# Editing a minibinder against PexRD54

The target was the *Phytophthora* RxLR effector PexRD54, a WY domain-containing protein.

Target sequence: MKTPSTANIAAKFHEEQIQLWLNTQKSPGDVFKFLSLNKADEKLFDNPQFMTWVKYVDDLSKGYSDKKTTVMSVLATHYNNDGLVKLLESARNAPRSSKLVKRLEAEQKWLTKETPDDLFKRLKLDKMENDVLISPQLKTWINYMKEYNAANPKYQTTLIGTMAANYGNVKLVKVRDEAMKVKGTASTAKKLQSELFQRWVQKGWAPNYIFQSVLHLDEAGDKIFTNPLVVTWGKYLSAFNRDNLGKETTVWTKLAATDYDPDDVIRIPGEAFSKMGLTNAGDDLLANPQFVNWIQYLDDF

Starting binder: GDDDDDLEEFLELLRELDPDERRDVLVFFHVMFPIFRSIVFKNRGKFTPDELRRFRRDFFKFMKNYLRDF

The two are predicted to dock like this:
Amino acid sequence: MKTPSTANIAAKFHEEQIQLWLNTQKSPGDVFKFLSLNKADEKLFDNPQFMTWVKYVDDLSKGYSDKKTTVMSVLATHYNNDGLVKLLESARNAPRSSKLVKRLEAEQKWLTKETPDDLFKRLKLDKMENDVLISPQLKTWINYMKEYNAANPKYQTTLIGTMAANYGNVKLVKVRDEAMKVKGTASTAKKLQSELFQRWVQKGWAPNYIFQSVLHLDEAGDKIFTNPLVVTWGKYLSAFNRDNLGKETTVWTKLAATDYDPDDVIRIPGEAFSKMGLTNAGDDLLANPQFVNWIQYLDDF
Amino acid sequence: GDDDDDLEEFLELLRELDPDERRDVLVFFHVMFPIFRSIVFKNRGKFTPDELRRFRRDFFKFMKNYLRDF
């Protein structure tokens, strides 16, 4: 006959192992395998470790927001659709935990629900233009998107990606610019610009590509400085150059040749800045010889 | 002074920036000034004196708008 103290020691050691996995943020999929649940097939709910694993998913999700997931999302990586149907039917026919079954069925419905992209269009957020950032429907959509992403780790939708896909870059910049003029949306408009710039960097779109192929500023001629998009391009150029100064890279940026002589090359200012002696942050930049020459030209004009 | 006012106003806005912001503006100006000069050169003989003054004024308005969004 086994003594109670032997069983208590084994249970304590098991609990300590689970806590170690949680503290090191082992993925729910890995822990599923560590507990041999991947071998349970249709007998998953008969396995004593299954509820231990469910608790692990919940504890990880509660403790680490960037690791948030659902039980059904992880099960979907181990079972195909037919397997999930059979698994839930097995759980329904043996209802020791009707709360768990209801939970799993709700999570499964969420996996088949309307995508954030489809909801964006159904809420007509793709047609609101300058009103989109003040709309209550956008807040509803953002909350839906976040819940959908948590339940569907395979399909990660973002606000900026969805807006860029529905509006395009030019209209999105214009929508953002109008939102800056509205006191209630100016903070959101600043965040949107930062996210748009990050998206352009992620796509590998250097400032010359944005200038020519995205914003079409090379077509502006002598109207370039009255085009509202040129301010956005300038902000992107500055952000791009700040991100690249620490990497010691030089990328020559060309503008379209016909309207922007004498040089068709725009240097990434990090290296050009260093070569021109413009690296001294905090020095009297208004006394910089190159800046003074530029100002003198404009003053003499 | 109407044209001189634009330059002085621009310089005064630059003085209000912190050093990192001034550096960003100088980097941006390094790019935009050659564009300004190229357009002036390509249109010499085509621009009237009034058109050149308008182009200069447009440049300073653009630079001030750039500074406003810092």

All structures and the effects of all edits were inferred by computation, not measured.

## K42L, F47M and F70A

The first variant, combining K42L, F47M and F70A, was predicted to bind worse than the starting design. In binder helix 2, Lys42 had hydrogen-bonded to the backbone of target Thr258 and rested against Asp259. Leucine, whose side chain cannot form that bond, found no lasting partner. In the binder's loops, Met47 only grazed target Asp222, and Ala70 lost target Lys235. Any of these losses could have mattered.

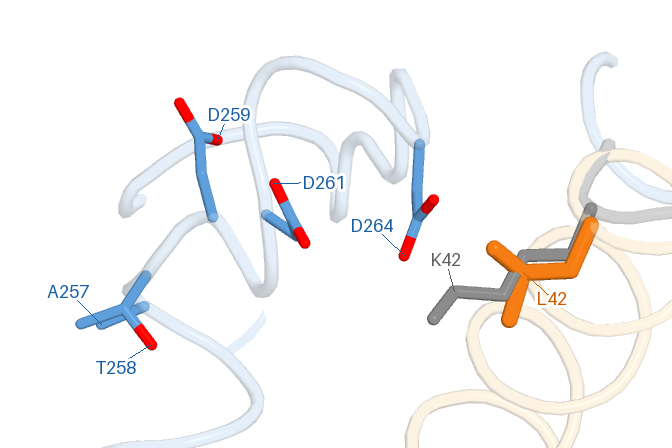
K42L near target Thr258 and Asp259, with the old side chain gray, the new one orange and target residues blue. Throughout, dashed lines are the polar contacts of just the one model drawn; a bond that most other predictions lack is treated as absent in the text.

## L14I, L26V and F47V

The modelled interface deteriorated with L14I, L26V and F47V. Ile14, in binder helix 1, kept target Leu286 but lost Phe291. In helix 2, Val26 exchanged target Leu285 for Trp294, while Val47 no longer held target Asp222. The binder also shifted, suggesting that these shorter or beta-branched side chains fitted the original arrangement poorly.

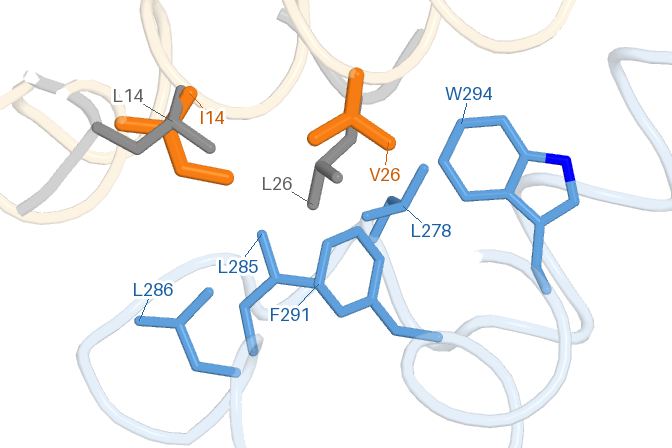
L26V and L14I beside target Leu285, Leu286, Phe291 and Trp294.

## V27T and F55Q

Together, V27T and F55Q were expected to reduce affinity. Thr27 preserved valine's contact with target Phe273. In binder helix 3, Gln55 hydrogen-bonded to the backbone of target Asp222 but gave up packing against Phe225. The new bond may not have repaid the lost aromatic contact, although neither edit was tested alone.

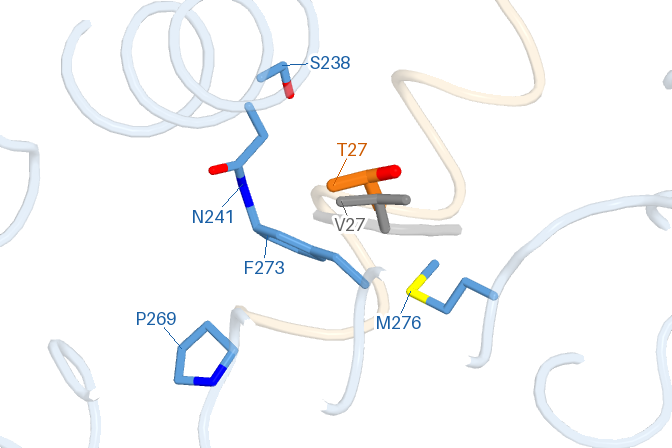
V27T among target Ser238, Asn241 and Phe273.

## V27T and F36L

Pairing V27T with F36L was predicted to destabilize the complex. This time Thr27 lost target Phe273 and only brushed Asn241 and Trp252. Binder Phe36 had reached target Phe225, Tyr297, Leu298 and Phe301, and leucine retained all but Tyr297. Both edits plausibly loosened the hydrophobic packing of helix 2.

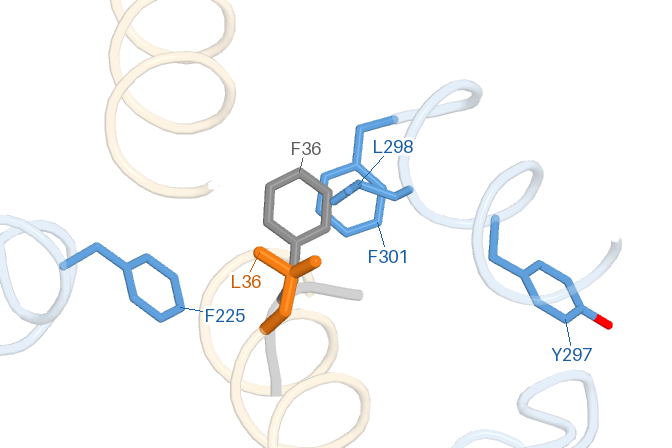
F36L with target Phe225, Tyr297, Leu298 and Phe301.

## R23Y, V27D and F36G

With R23Y, V27D and F36G, the modelled interaction got weaker. Binder positions 23 and 27 both left target Phe273, the tyrosine moving to target Thr279 and the aspartate skimming Ser238. Gly36 had no side chain to fill the space among the target's aromatic rings. A charge at a nonpolar site, a cavity and glycine's poor helix propensity were all possible costs.

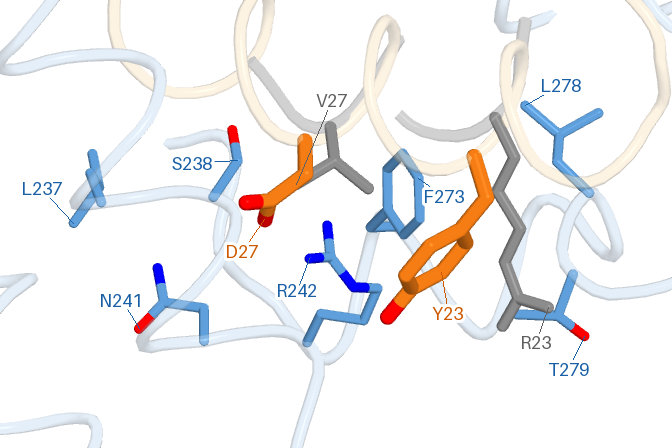
R23Y and V27D near target Ser238, Phe273 and Thr279.

## H30S and F59I

The variant carrying H30S and F59I was predicted to bind far worse. Binder His30 had lain against target Met276 and Trp294, and binder Phe59 against target Phe225 and Leu298. Removing both rings may have undermined helices 2 and 3 together, but the variant could not be placed reliably, leaving its contacts unknown.

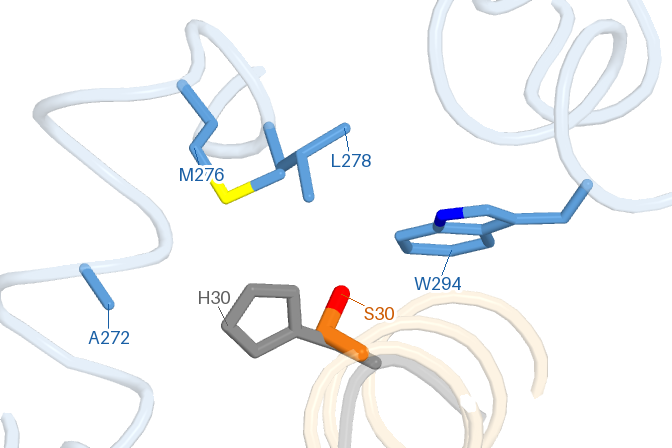
H30S laid onto the earlier design's pose, near target Met276 and Trp294.

## D58W, F62M and Y66L

The helix 3 edits D58W, F62M and Y66L were expected to reduce affinity sharply. Asp58 had contacted target Thr226, and Phe62 had covered target Phe225, Val230 and Val231. Tyr66 had lain over target Gly234 and Lys235 and hydrogen-bonded to Ser238. No dependable bound structure emerged, so added bulk at 58 could not be separated from the loss of either ring.

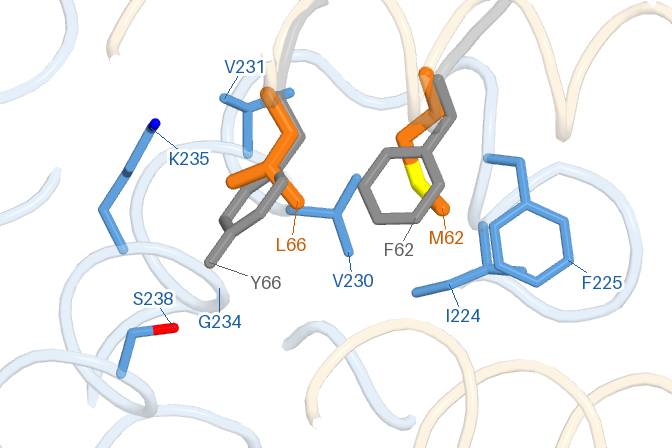
Y66L and F62M superimposed on the earlier design's pose, beside target Phe225, Val231, Lys235 and Ser238.

## R15F, F29L and I35F

Combining R15F, F29L and I35F weakened the modelled interaction. Phe15 added target Leu285 to its contact with Leu286, and Phe35 traded target Leu255 for Phe211 and Ile224. Leu29, however, lost the ring's hold on target Trp294 and Leu298. Extra hydrophobic contacts elsewhere apparently did not compensate.

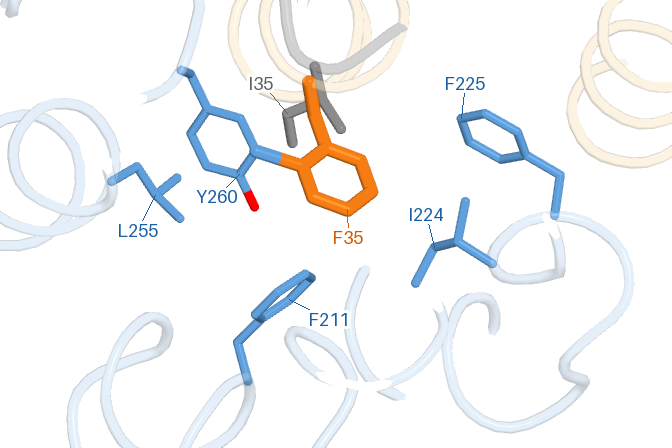
I35F among target Phe211, Ile224, Leu255 and Tyr260.

## V31I and F55Y

Predicted binding was essentially unchanged by V31I and F55Y, so the starting design remained the best design so far. Tyr55 hydrogen-bonded to the backbone of target Asp222, as glutamine had, but also kept a ring against Phe225. Ile31, though larger than valine, met target Trp233 and Leu237 only lightly. A gain and a loss may have cancelled.

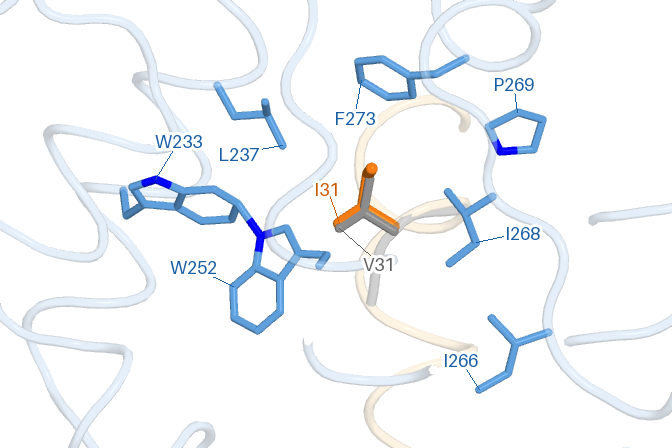
V31I beside target Trp233, Leu237, Ile266 and Phe273.

## F33Q, R37N and F47H

F33Q, R37N and F47H were together predicted to destabilize the complex. Binder Phe33 had spanned target Trp294, Tyr297 and Leu298, whereas glutamine kept only Trp294. The shorter Asn37 lost target Tyr297, and His47 made only glancing contact with target Asp222. The target's aromatic patch probably needed more nonpolar surface than the two amides offered.

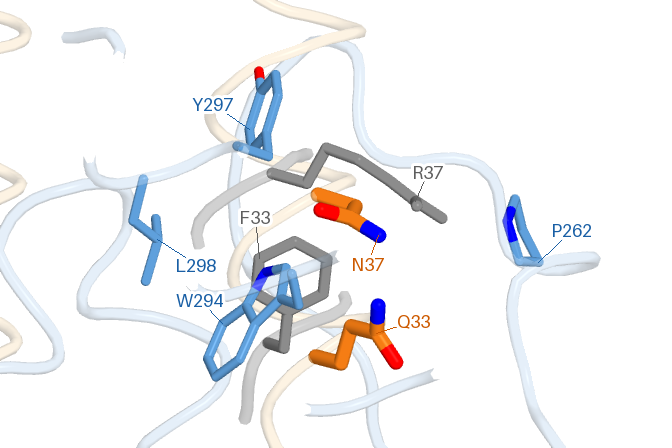
F33Q and R37N facing target Trp294, Tyr297 and Leu298.

## F10H and F28W

The modelled interface deteriorated severely with F10H and F28W. Binder Phe10 had touched target Ile295, and binder Phe28 had sat against target Trp233 and Gly234. Glycine allows a close approach that tryptophan's bulk might have blocked, and histidine made position 10 more polar. Without a trustworthy bound structure, both explanations remained conjecture.

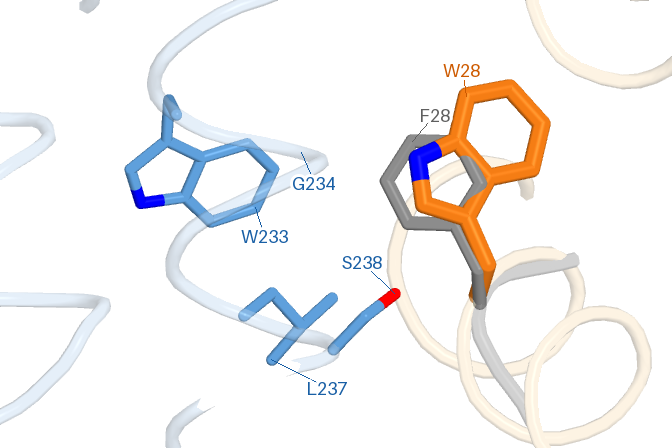
F28W placed on the earlier design's pose, next to target Trp233, Gly234 and Leu237.

## F41R, K42R and F47W

The combination of F41R, K42R and F47W was expected to enhance affinity, and it replaced the starting design as the best design so far. Arg42 formed a salt bridge with target Asp222 in place of lysine's contacts with Thr258 and Asp259. Trp47 kept a broad ring against the same aspartate, and the unedited binder Asn43 gained a hydrogen bond to it.

Arg41, like the phenylalanine before it, had no consistent partner, though its charge may have suited this acidic region of the target. The interactions gathered around target Asp222 offered a plausible explanation, but no single edit could be credited.

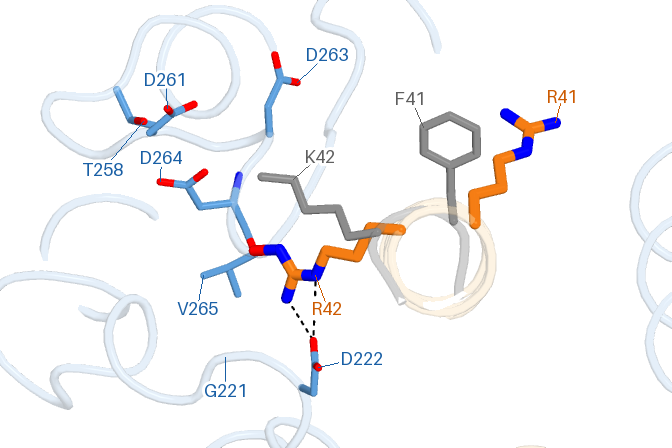
K42R and F41R near target Asp222, Asp261, Asp263 and Asp264.

## F62M and Y66F

Added to that design, F62M and Y66F were predicted to stabilize the complex, and both were carried forward. Met62 kept target Phe225 and Val230 while releasing Val231. Phe66 retained tyrosine's packing against target Val231, Gly234 and Lys235, along with the backbone hydrogen bond to Lys235, so the hydroxyl appeared dispensable.

The edited residues gained no partners that would explain the result, but binder Phe28 picked up target Val230 and Trp233, and binder Phe29 reached target Ile295, hinting at better seating of helix 2. Because methionine was accommodated here, the earlier large setback involving F62M more likely arose from D58W, Y66L or that particular combination.

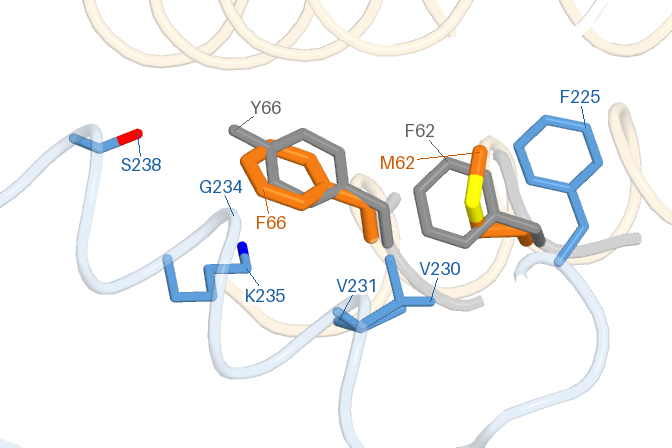
Y66F and F62M alongside target Phe225, Val230, Val231, Gly234 and Lys235.

## P34K and I39L

A variant with P34K and I39L was predicted to bind worse than the best design so far. Binder Pro34 had nestled against target Ile266 and Trp294, whereas lysine merely grazed Tyr260. Leu39 kept target Tyr260 but lost Asp222, and the binder moved on the target. Although proline usually disrupts helices, its compact ring or its effect on helix shape may have suited this site.

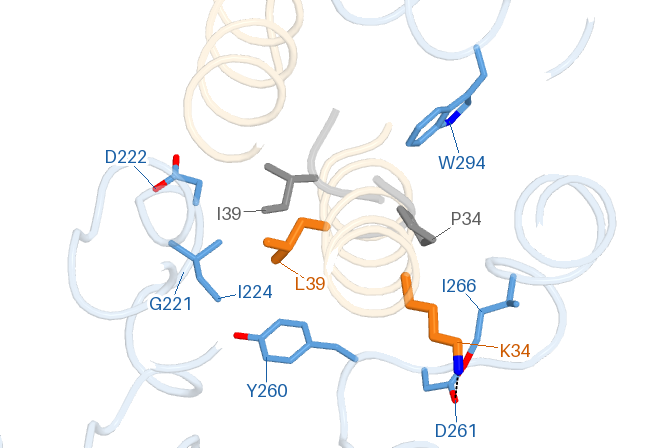
I39L and P34K with target Asp222, Tyr260, Ile266 and Trp294.

## D20E and T48S

D20E and T48S left the modelled interaction about as strong as before and were not kept. Binder position 20 only skimmed target Arg242 with either acid, and loop position 48 had no regular target contact with either side chain. Both were conservative edits at the margins, consistent with the neutral result.

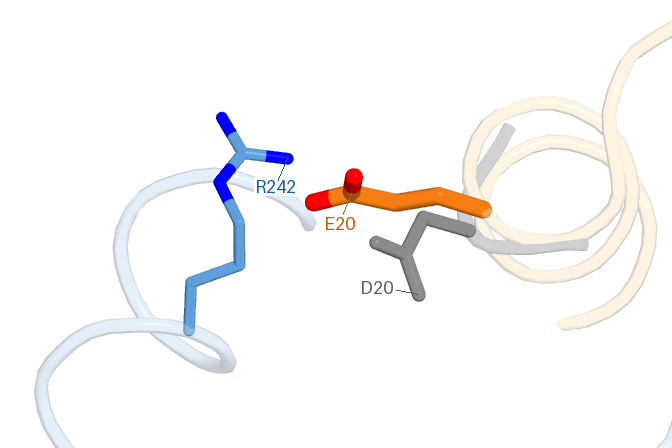
D20E beside target Arg242.

## The final design and what the predictions favored

The best design overall carried F41R, K42R, F47W, F62M and Y66F, and was predicted to bind far better than the start. In its confidently modelled interface, binder Arg41 also formed a salt bridge with target Asp264.

Final binder: GDDDDDLEEFLELLRELDPDERRDVLVFFHVMFPIFRSIVRRNRGKWTPDELRRFRRDFFKMMKNFLRDF

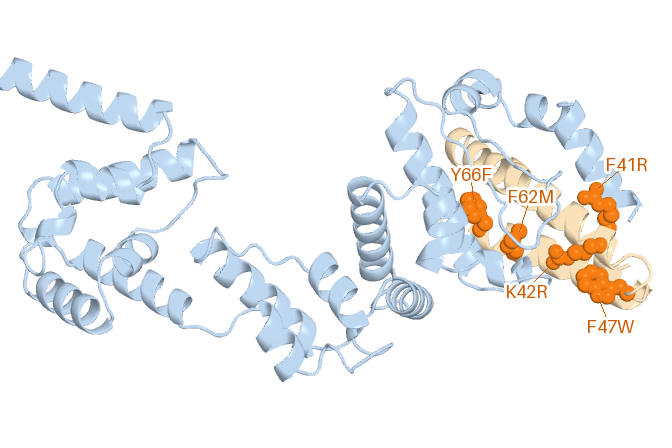
The whole final complex, with the target pale blue, the binder pale orange and side chains that differ from the start as orange spheres.

The predictions favored a broad hydrophobic face centred on binder helix 2. Phe29, His30, Phe33 and Phe36 covered the target patch around Trp294, Tyr297 and Leu298. Binder Phe28 lay over target Trp233 and Gly234, with compact nonpolar residues at binder positions 27, 31 and 34. Helix 1 contributed leucines against target Ile295. In helix 3, the favored pattern was rings at 55 and 59 against target Phe225, and methionine at 62 paired with phenylalanine at 66. Near target Asp222 and Asp264, the predictions preferred arginines at binder positions 41 and 42 together with a large aromatic residue at 47.

They disfavored variants that made binder position 27 polar, shrank the rings at 29, 33, 36 or 47, or replaced Pro34 with lysine. The steepest predicted losses came with H30S plus F59I, F10H plus F28W, and the set containing D58W and Y66L. Every variant combined edits, so each preference for a single position remained an inference.